# Shaping a nanobody against an aspartate carbamoyltransferase regulatory chain

A phenylalanine in a loop stands out at this binding site, far in sequence from the strands, loops and helix that supply the rest. The target is the regulatory chain of aspartate carbamoyltransferase from a Candidatus Woesearchaeota archaeon, and the binder is a nanobody. All structures and outcomes here are computed predictions, not measurements.

Target sequence: MKKPLVGEIGFGTVIDHIPCTATFKVLQLLGPQDDLVVVGNHFSSMKIGKKGIIKIANKILTEKELSKIAVLAPKATVNVINNGKVQQKYKITIPPQFKNVIKCINPNCISNHENSGTLFCVISANPLRVKCNYCEIVIDKEEIQLQ

Starting nanobody: QVQLVESGGGLVQPGGSLRLSCAASGSTGEPIPAGWYRQAPGKQRELVAHIFSDGGTNYADSVKGRFTISRDNAKNTVYLQMNSLKPEDTAVYYCNEFRAYRDSDGWLVFNGYESWGQGTQVTVSS

In silico complex, binder last:
């Protein structure tokens, strides 16, 4: 019986083409998982040179999770595995807005003092720049705080 | 945006059956990935069943053999047939759809919001 180097999943999600510097950041922002998680880093990639991979059993990523990944790893691909095979493959893109993904860095914003949540409109995708819907502060990618 | 409306929930005895419906309005008609989730009080929402754009399906182990997900593309409706219901199936059931488009090379690209319904209560009382 052949055993793969990395555990196989029958159903779940594989996040592929993660920049090596982002792999563990992506894992951290996804938080604890109830099932098998497999993390690999520094694999060879024709697309980006070196890559990380995260496999999560029995999970389909939410829009909020995908939006967070889009900030950290905008060229990542997502594979949904079913019956041990890639059933669906799709690319991540920057959405037109981020709802409850980004924390406003303006301490005076009402989103930091009331239970309003956050909403940011994307004003530029590359370079990534976002604008808070409440206080209108513009945040560059390097200043984005994911929540 | 697409609005999703769940229906078909209710109170049922153990061993009974219910059929949930998730009707989409505002859709442009392409089959897209959709799923049913459930959330019992005090618990996290969990995936129950999923249907892919090509019609493939997957089920949580706890419902395998008892629940069937299906889709009627002409009606833009996703169904969950629930048979042999148990008290532990008691939850609010939510449907969702991921919005994606097909690019010029035919690949799915996530470029939008997922849509969720408001939920329908299923209660299996002993």
């Amino acid at each position: 019986m052949k055993k793969p180097l990395v555990g196989e999943i029958g159903f779940g999600t594989v996040i592929d083409h993660i920049p090596c510097t982002a792999t563990f950041k992506v894992l951290q922002l996804l938080g604890p998982q109830d099932d098998l998680v497999v993390v690999g880093n520094h694999f060879s990639s024709m697309k980006i040179g070196k890559k990380g991979i995260i496999k999560i059993a029995n999970k389909i990523l939410t829009e909020k999770e995908l939006s967070k990944i889009a900030v950290l790893a905008p060229k990542a691909t997502v594979n949904v595995i079913n019956n041990g095979k890639v059933q669906q493959k799709y690319k991540i893109t920057i959405p037109p807005q981020f709802k409850n993904v980004i924390k406003c860095i303006n301490p005076n914003c009402i989103s930091n003092h009331e239970n309003s949540g956050t909403l940011f409109c994307v004003i530029s995708a590359n370079p990534l720049r976002v604008k808070c819907n409440y206080c209108e502060i513009v945040i560059d990618k390097e200043e984005i705080q994911l929540q | 945006q697409v609005q999703l409306v769940e229906s078909g929930g209710g109170l049922v005895q153990p061993g009974g059956s219910l059929r949930l419906s998730c009707a989409a309005s505002g859709s442009t008609g392409e089959p897209i990935p959709a799923g049913w989730y459930r959330q019992a009080p005090g618990k996290q929402r969990e995936l129950v069943a999923h249907i892919f754009s090509d019609g493939g399906t997957n089920y949580a182990d706890s419902v395998k053999g008892r629940f069937t997900i299906s889709r009627d593309n002409a009606k833009n409706t996703v169904y969950l047939q629930m048979n042999s219901l148990k008290p532990e199936d008691t939850a609010v059931y939510y449907c969702n759809e991921f919005r994606a488009y097909r690019d010029s090379d035919g690949w799915l690209v996530f470029n939008g919001y997922e849509s969720w319904g408001q939920g329908t209560q299923v209660t299996v009382s002993s």

Numbering runs sequentially along each chain, without an antibody scheme. CDR1, CDR2 and CDR3 are the nanobody's binding loops. Each design is made from, and compared with, the best so far, called the parent sequence.

## 1. Positions 52 and 53

We put leucine in place of Phe52 and isoleucine in place of Ser53, both in CDR2. The phenylalanine lies against the target's Phe11, Val80, Asn82, Gln87 and Gln88, and the serine hydrogen-bonds to Gln88.

This design is predicted to bind far more loosely than the parent sequence, which we keep. The complex cannot be modelled reliably. Losing both a broad ring and a hydroxyl may undermine CDR2, but we cannot apportion the blame.

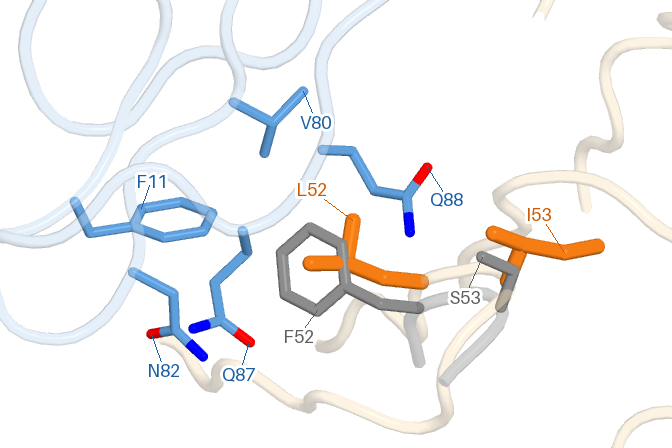
Leu52 and Ile53 near the target's Phe11, Val80, Asn82, Gln87 and Gln88, with old side chains gray, new ones orange and target residues blue. Only one of the repeated predictions is pictured each time, with dashes for its possible hydrogen bonds; a bond that most other predictions lack is treated as absent in the text.

## 2. Positions 32 and 98

Leucine goes in place of Ile32 in CDR1, which has no steady target contact. Glutamine goes in place of Phe98 in CDR3, which rests on the target's Ile60, Thr62 and Leu66.

The takeaway is that predicted binding improves, and this becomes the parent sequence. Gln98 hydrogen-bonds to the target's Gln88 and Tyr90, while Leu32 makes no lasting contact. An amide may suit these polar neighbours, though neither change is tested alone.

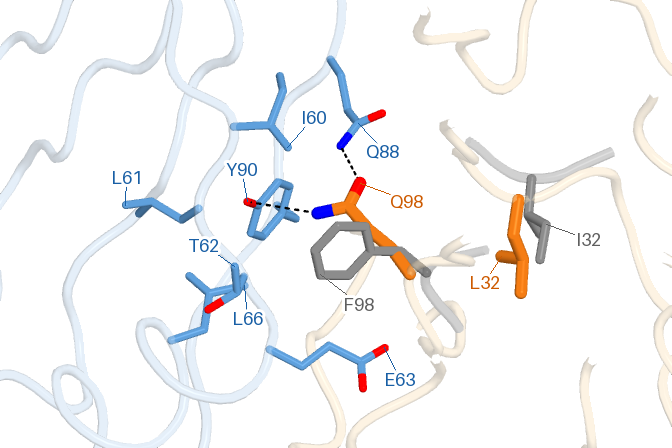
The changes to Gln98 and Leu32, with the target's Ile60, Thr62, Leu66, Gln88 and Tyr90.

## 3. Position 29

Next comes leucine in place of Gly29, a CDR1 residue with no stable hold on the target.

With this change, the nanobody is expected to bind about as strongly, so the parent sequence stays. Leu29 finds no partner either, and the contact shifts elsewhere apparently balance out.

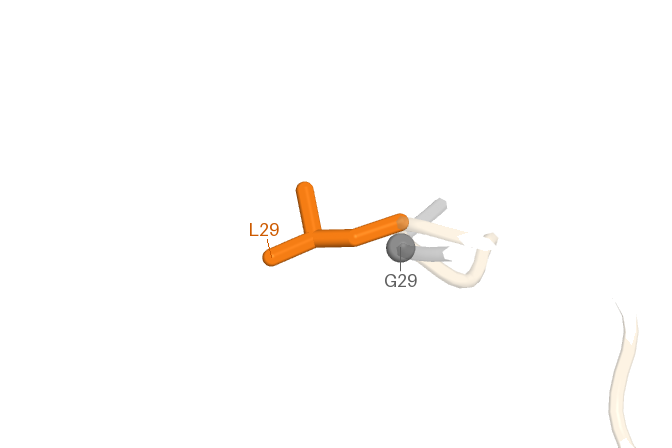
Leucine in place of Gly29, with no target residue near enough to draw.

## 4. Position 103

Arginine goes in place of Asp103 in CDR3, which forms a salt bridge with the target's Lys91.

The computed affinity is about the same as that of the parent sequence, which stands. Arg103 now puts positive charge near the lysine. We might expect a penalty, and the contacts do not explain its absence.

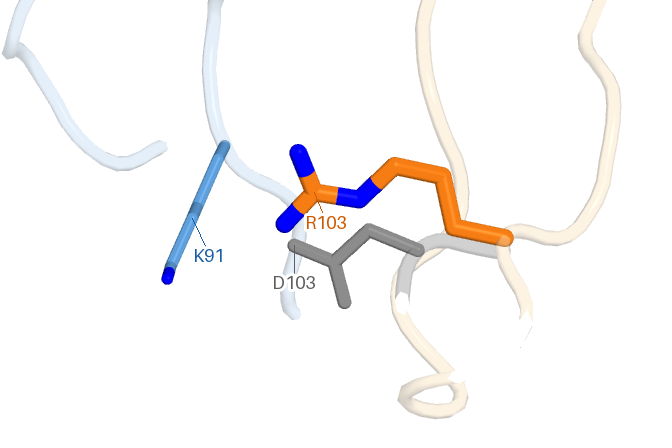
Arginine in place of Asp103, beside the target's Lys91.

## 5. Position 112

We try asparagine in place of Gly112 in CDR3, whose backbone hydrogen-bonds to the target's Ser67.

Predicted binding holds steady, and the change is not carried forward. Asn112 leans on the target's Pro95, while the binder's Tyr113 gains a backbone hydrogen bond to Glu63. These gains may offset lost contacts with Ser67 and Gln97.

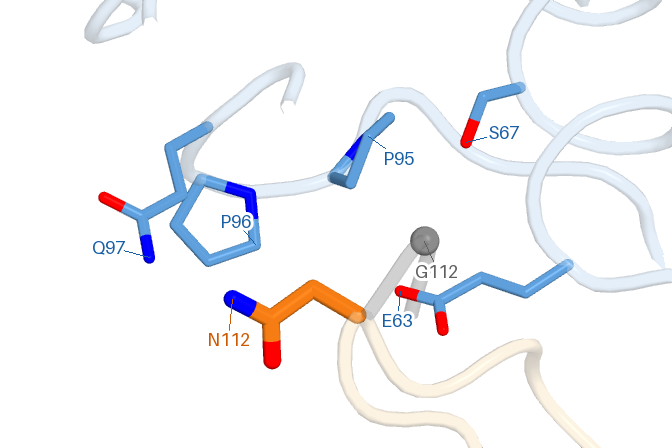
Asparagine in place of Gly112, among the target's Glu63, Ser67, Pro95, Pro96 and Gln97.

## 6. Position 54

Glutamate goes in place of Asp54 in CDR2, which hydrogen-bonds to the target's Gln87.

So changed, the nanobody is predicted to bind less strongly, and we keep the parent sequence. Glu54 only grazes Gln87 and Gln88. The charge is the same, so the extra methylene probably carries the carboxylate out of hydrogen-bonding position.

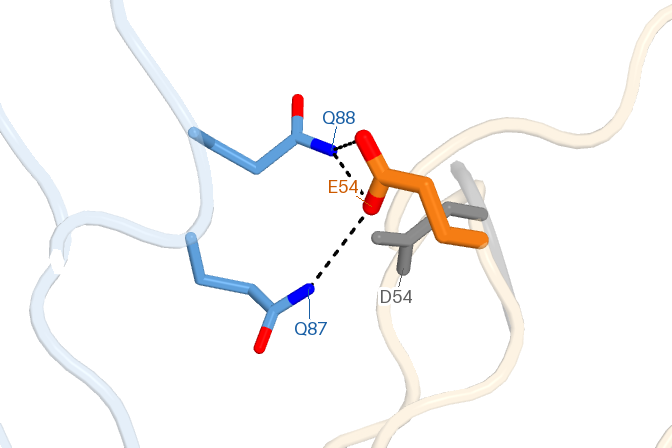
Glutamate in place of Asp54, near the target's Gln87 and Gln88.

## 7. Positions 111 and 113

In CDR3 we put leucine in place of Asn111 and lysine in place of Tyr113. The asparagine brushes the target's Pro95 and Pro96, and the tyrosine lies on Pro96 and Gln97.

The modelled binding is looser than that of the parent sequence, and the pair is set aside. Leu111 just reaches Pro95, and Lys113 scarcely meets Glu63. Aromatic rings pack well against proline, so losing the tyrosine is a plausible cause, though either change could contribute.

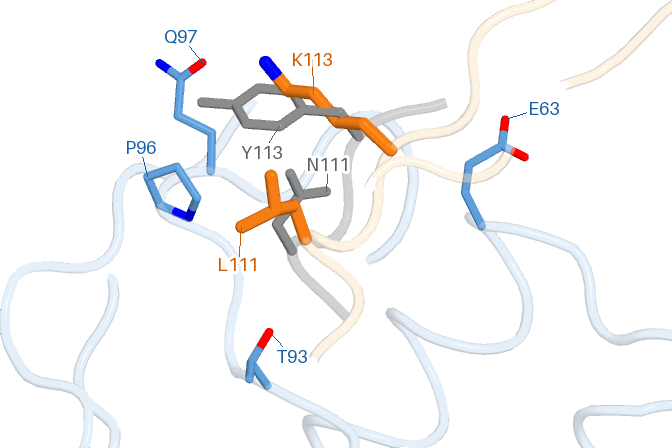
The changes to Lys113 and Leu111, with the target's Glu63, Thr93, Pro96 and Gln97.

## 8. Position 33

Leucine goes in place of Pro33 in CDR1, which sits against the target's Gln88.

Here predicted binding improves, giving a new parent sequence. Leu33 reaches the target's hydrophobic Ile60. The neighbouring Leu32 now packs against Gln88 and Tyr90 and makes a backbone hydrogen bond to Gln88. Removing proline's constraint probably lets the loop settle onto this strand, outweighing losses such as the bond from the binder's Gln98 to Tyr90.

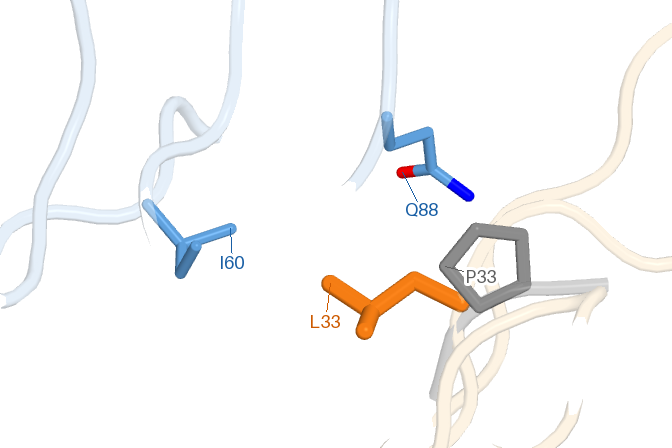
Leucine in place of Pro33, with the target's Ile60 and Gln88.

## 9. Position 103

We put tyrosine in place of Asp103, the salt-bridge partner of the target's Lys91.

With this change, the nanobody is expected to bind far less strongly, and the parent sequence stays. Tyr103 has no steady contact, the binder's Asp105 takes over Lys91, and its Leu108 leaves the target's Tyr90. Since arginine was tolerated in an earlier parent sequence, a disturbed loop may matter more than the lost charge.

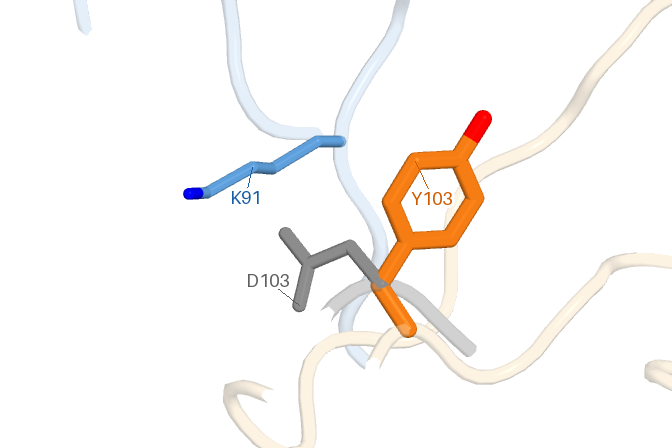
Tyrosine in place of Asp103, with the target's Lys91.

## 10. Position 31

Isoleucine goes in place of Pro31, a CDR1 residue without a lasting target contact.

This design is predicted to bind more tightly, and it becomes the parent sequence. Ile31 also stays off the target, so contacts do not explain the gain. An effect on the loop's shape is possible.

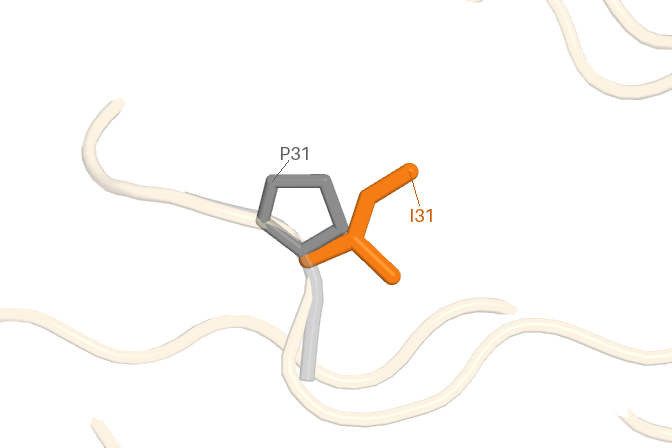
Isoleucine in place of Pro31, with no target residue close enough to show.

## 11. Positions 52 and 54

We put isoleucine in place of Phe52 and serine in place of Asp54. The ring covers the target's Val80, Asn82 and Gln87, and the aspartate hydrogen-bonds to Gln87.

Predicted binding deteriorates, so neither change is kept. Ile52 touches Val80, Gln87 and Gln88 but misses Asn82, while Ser54 bonds to the backbone of Gln87. A flat ring may cover this strand surface better, but the two effects are entangled.

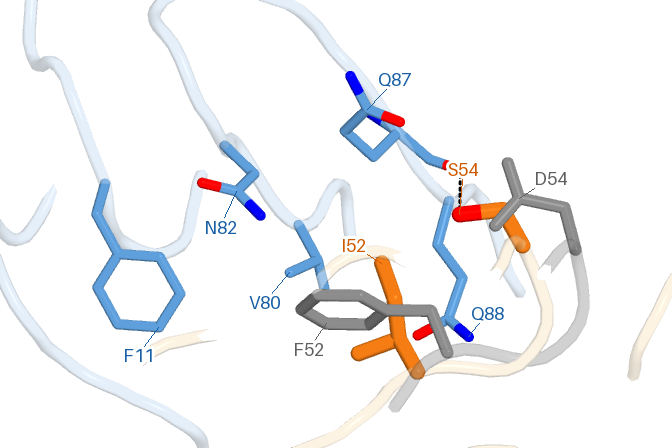
Ile52 and Ser54 beside the target's Phe11, Val80, Asn82, Gln87 and Gln88.

## 12. Position 112

Proline goes in place of Gly112, which in this parent sequence only skims the target's Glu63 and Pro95.

The nanobody is now expected to bind less strongly, and we retain the glycine. Pro112 meets the target's Tyr90, while the binder's Leu32 loses that contact, Ser53 its hydrogen bond to Gln88, and Asp103 its salt bridge. Proline's rigid backbone probably shifts the whole pose.

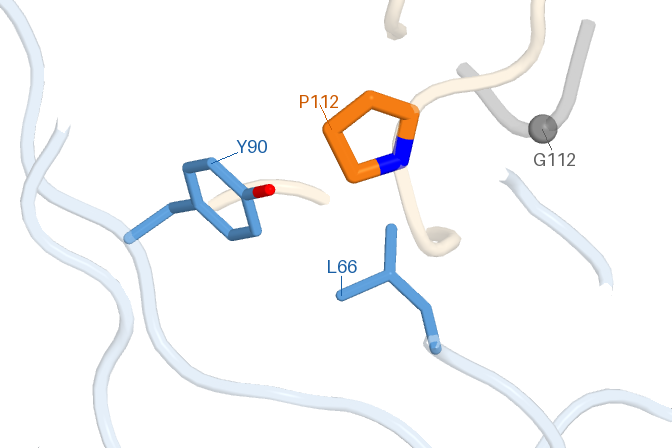
Proline in place of Gly112 near the target's Leu66 and Tyr90, with the old binder laid onto the new pose.

## 13. Positions 32 and 54

We try phenylalanine in place of Leu32 and serine in place of Asp54. The leucine packs against the target's Gln88 and Tyr90, with a backbone bond to Gln88, and the aspartate bonds to Gln87.

The computed binding is far looser with this pair, so the parent sequence stands. Phe32 keeps those contacts and adds Val80, and Ser54 still bonds to Gln87. In CDR3, Glu114 loses its backbone bond to the target's Glu63. Crowding by the ring is conceivable, but the contacts hardly explain so large a drop, and neither change is isolated.

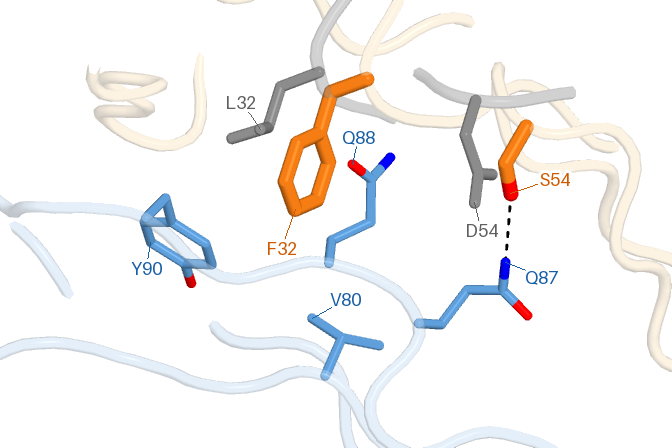
Phe32 and Ser54 with the target's Val80, Gln87, Gln88 and Tyr90.

## 14. Position 114

Arginine goes in place of Glu114 in CDR3. The glutamate packs against the target's Glu63, despite their like charges, and two kinds of hydrogen bond join them, one through each residue's backbone.

Predicted binding deteriorates sharply, and the change is dropped. Arg114 keeps the packing and its own backbone bond but forms no salt bridge. The bond to the target's backbone disappears, and the binder's Trp107 leaves Tyr90. Accepting that hydrogen bond may matter more than avoiding charge repulsion.

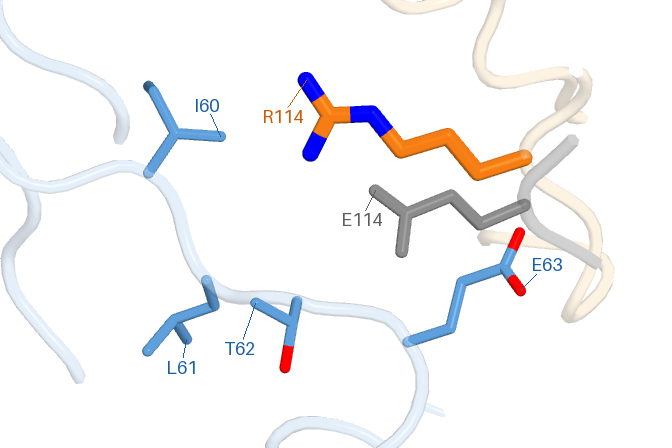
Arginine in place of Glu114, near the target's Ile60, Leu61, Thr62 and Glu63.

## 15. Position 112

We put alanine in place of Gly112, which lightly touches the target's Glu63 and Pro95.

With this change, the nanobody is predicted to bind less strongly, so the parent sequence stays. Ala112 rests on Pro95 and nothing else shifts. The loop may need backbone angles that glycine, and to some extent asparagine, adopt more easily than alanine or proline.

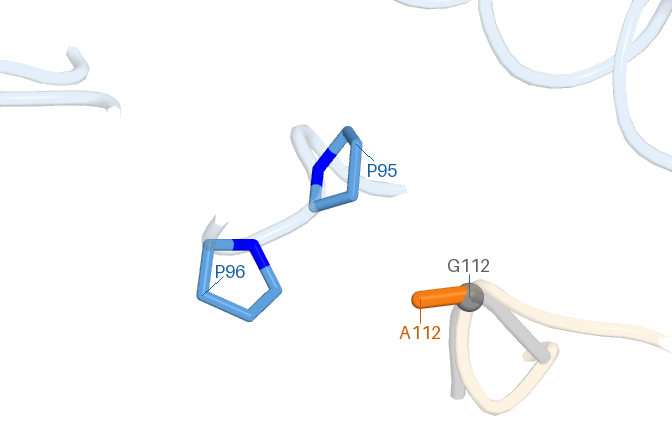
Alanine in place of Gly112, beside the target's Pro95 and Pro96.

## 16. Position 103

Glutamine goes in place of Asp103, which pairs with the target's Lys91.

This design is expected to bind more loosely and is not kept. Gln103 hydrogen-bonds to Lys91, while the binder's Asp105 assumes the salt bridge. Leu108 comes off the target's Tyr90, as it does with tyrosine at 103 but not with arginine, so that lost packing may be the cost.

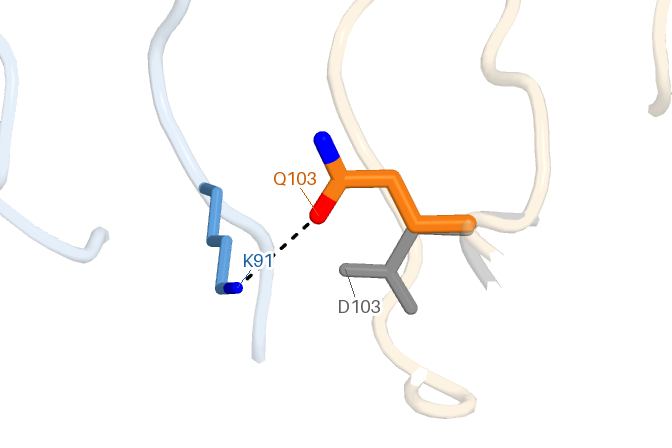
Glutamine in place of Asp103, next to the target's Lys91.

## 17. Position 32

We put valine in place of Leu32, which lies on the target's Gln88 and Tyr90 and bonds to Gln88 through its backbone.

Predicted binding deteriorates greatly, and the parent sequence stands. Val32 touches both residues but loses the hydrogen bond. A short side chain branched close to the backbone may hold the loop in a less suitable position.

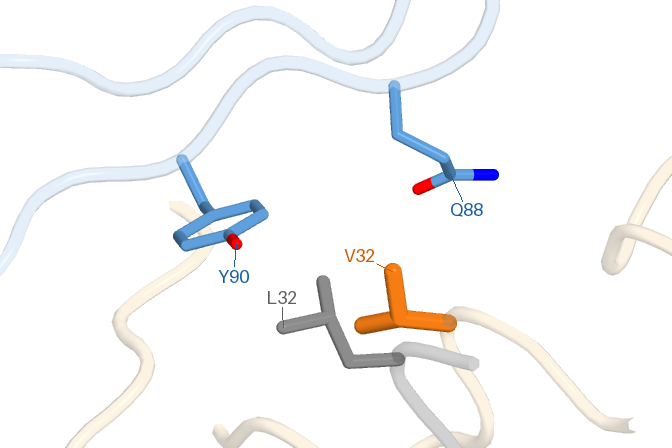
Valine in place of Leu32, against the target's Gln88 and Tyr90.

## The overall best

Design 10 is the best, carrying Ile31, Leu32, Leu33 and Gln98. It is predicted to bind far better than the starting nanobody, with a confidently modelled interface.

Final sequence: QVQLVESGGGLVQPGGSLRLSCAASGSTGEILLAGWYRQAPGKQRELVAHIFSDGGTNYADSVKGRFTISRDNAKNTVYLQMNSLKPEDTAVYYCNEQRAYRDSDGWLVFNGYESWGQGTQVTVSS

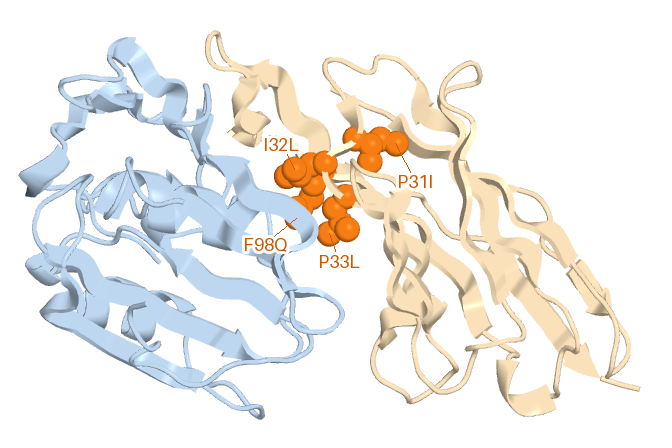
The final complex, with the target pale blue, the binder pale orange and side chains that differ from the start as orange spheres.

## What this target wants

The predictions favor a binder that grips the target's strand from Gln87 to Lys91 with all three loops. In CDR1, they favor leucine at 32 against Gln88 and Tyr90, leucine at 33 against Ile60, and isoleucine over proline at 31. In CDR2, they favor keeping aromatic Phe52 over Val80 and Asn82, with short, polar Ser53 and Asp54 bonding to Gln88 and Gln87.

In CDR3, the favored design packs Trp107, Leu108 and Phe110 around the target's Tyr90, and the last two pair their backbones with Lys91, although none of the three is varied here. It also has Gln98 bonding to the backbone of Leu61, Asp103 beside Lys91, flexible Gly112, Tyr113 on Pro96, and Glu114 accepting a hydrogen bond from the backbone of Glu63.

The predictions argue against valine at 32, a longer acid at 54, tyrosine or glutamine at 103, alanine or proline at 112, and arginine at 114. At this site, matching charges or adding contacts is a poor guide to predicted affinity unless the backbone hydrogen bonds and loop shapes survive.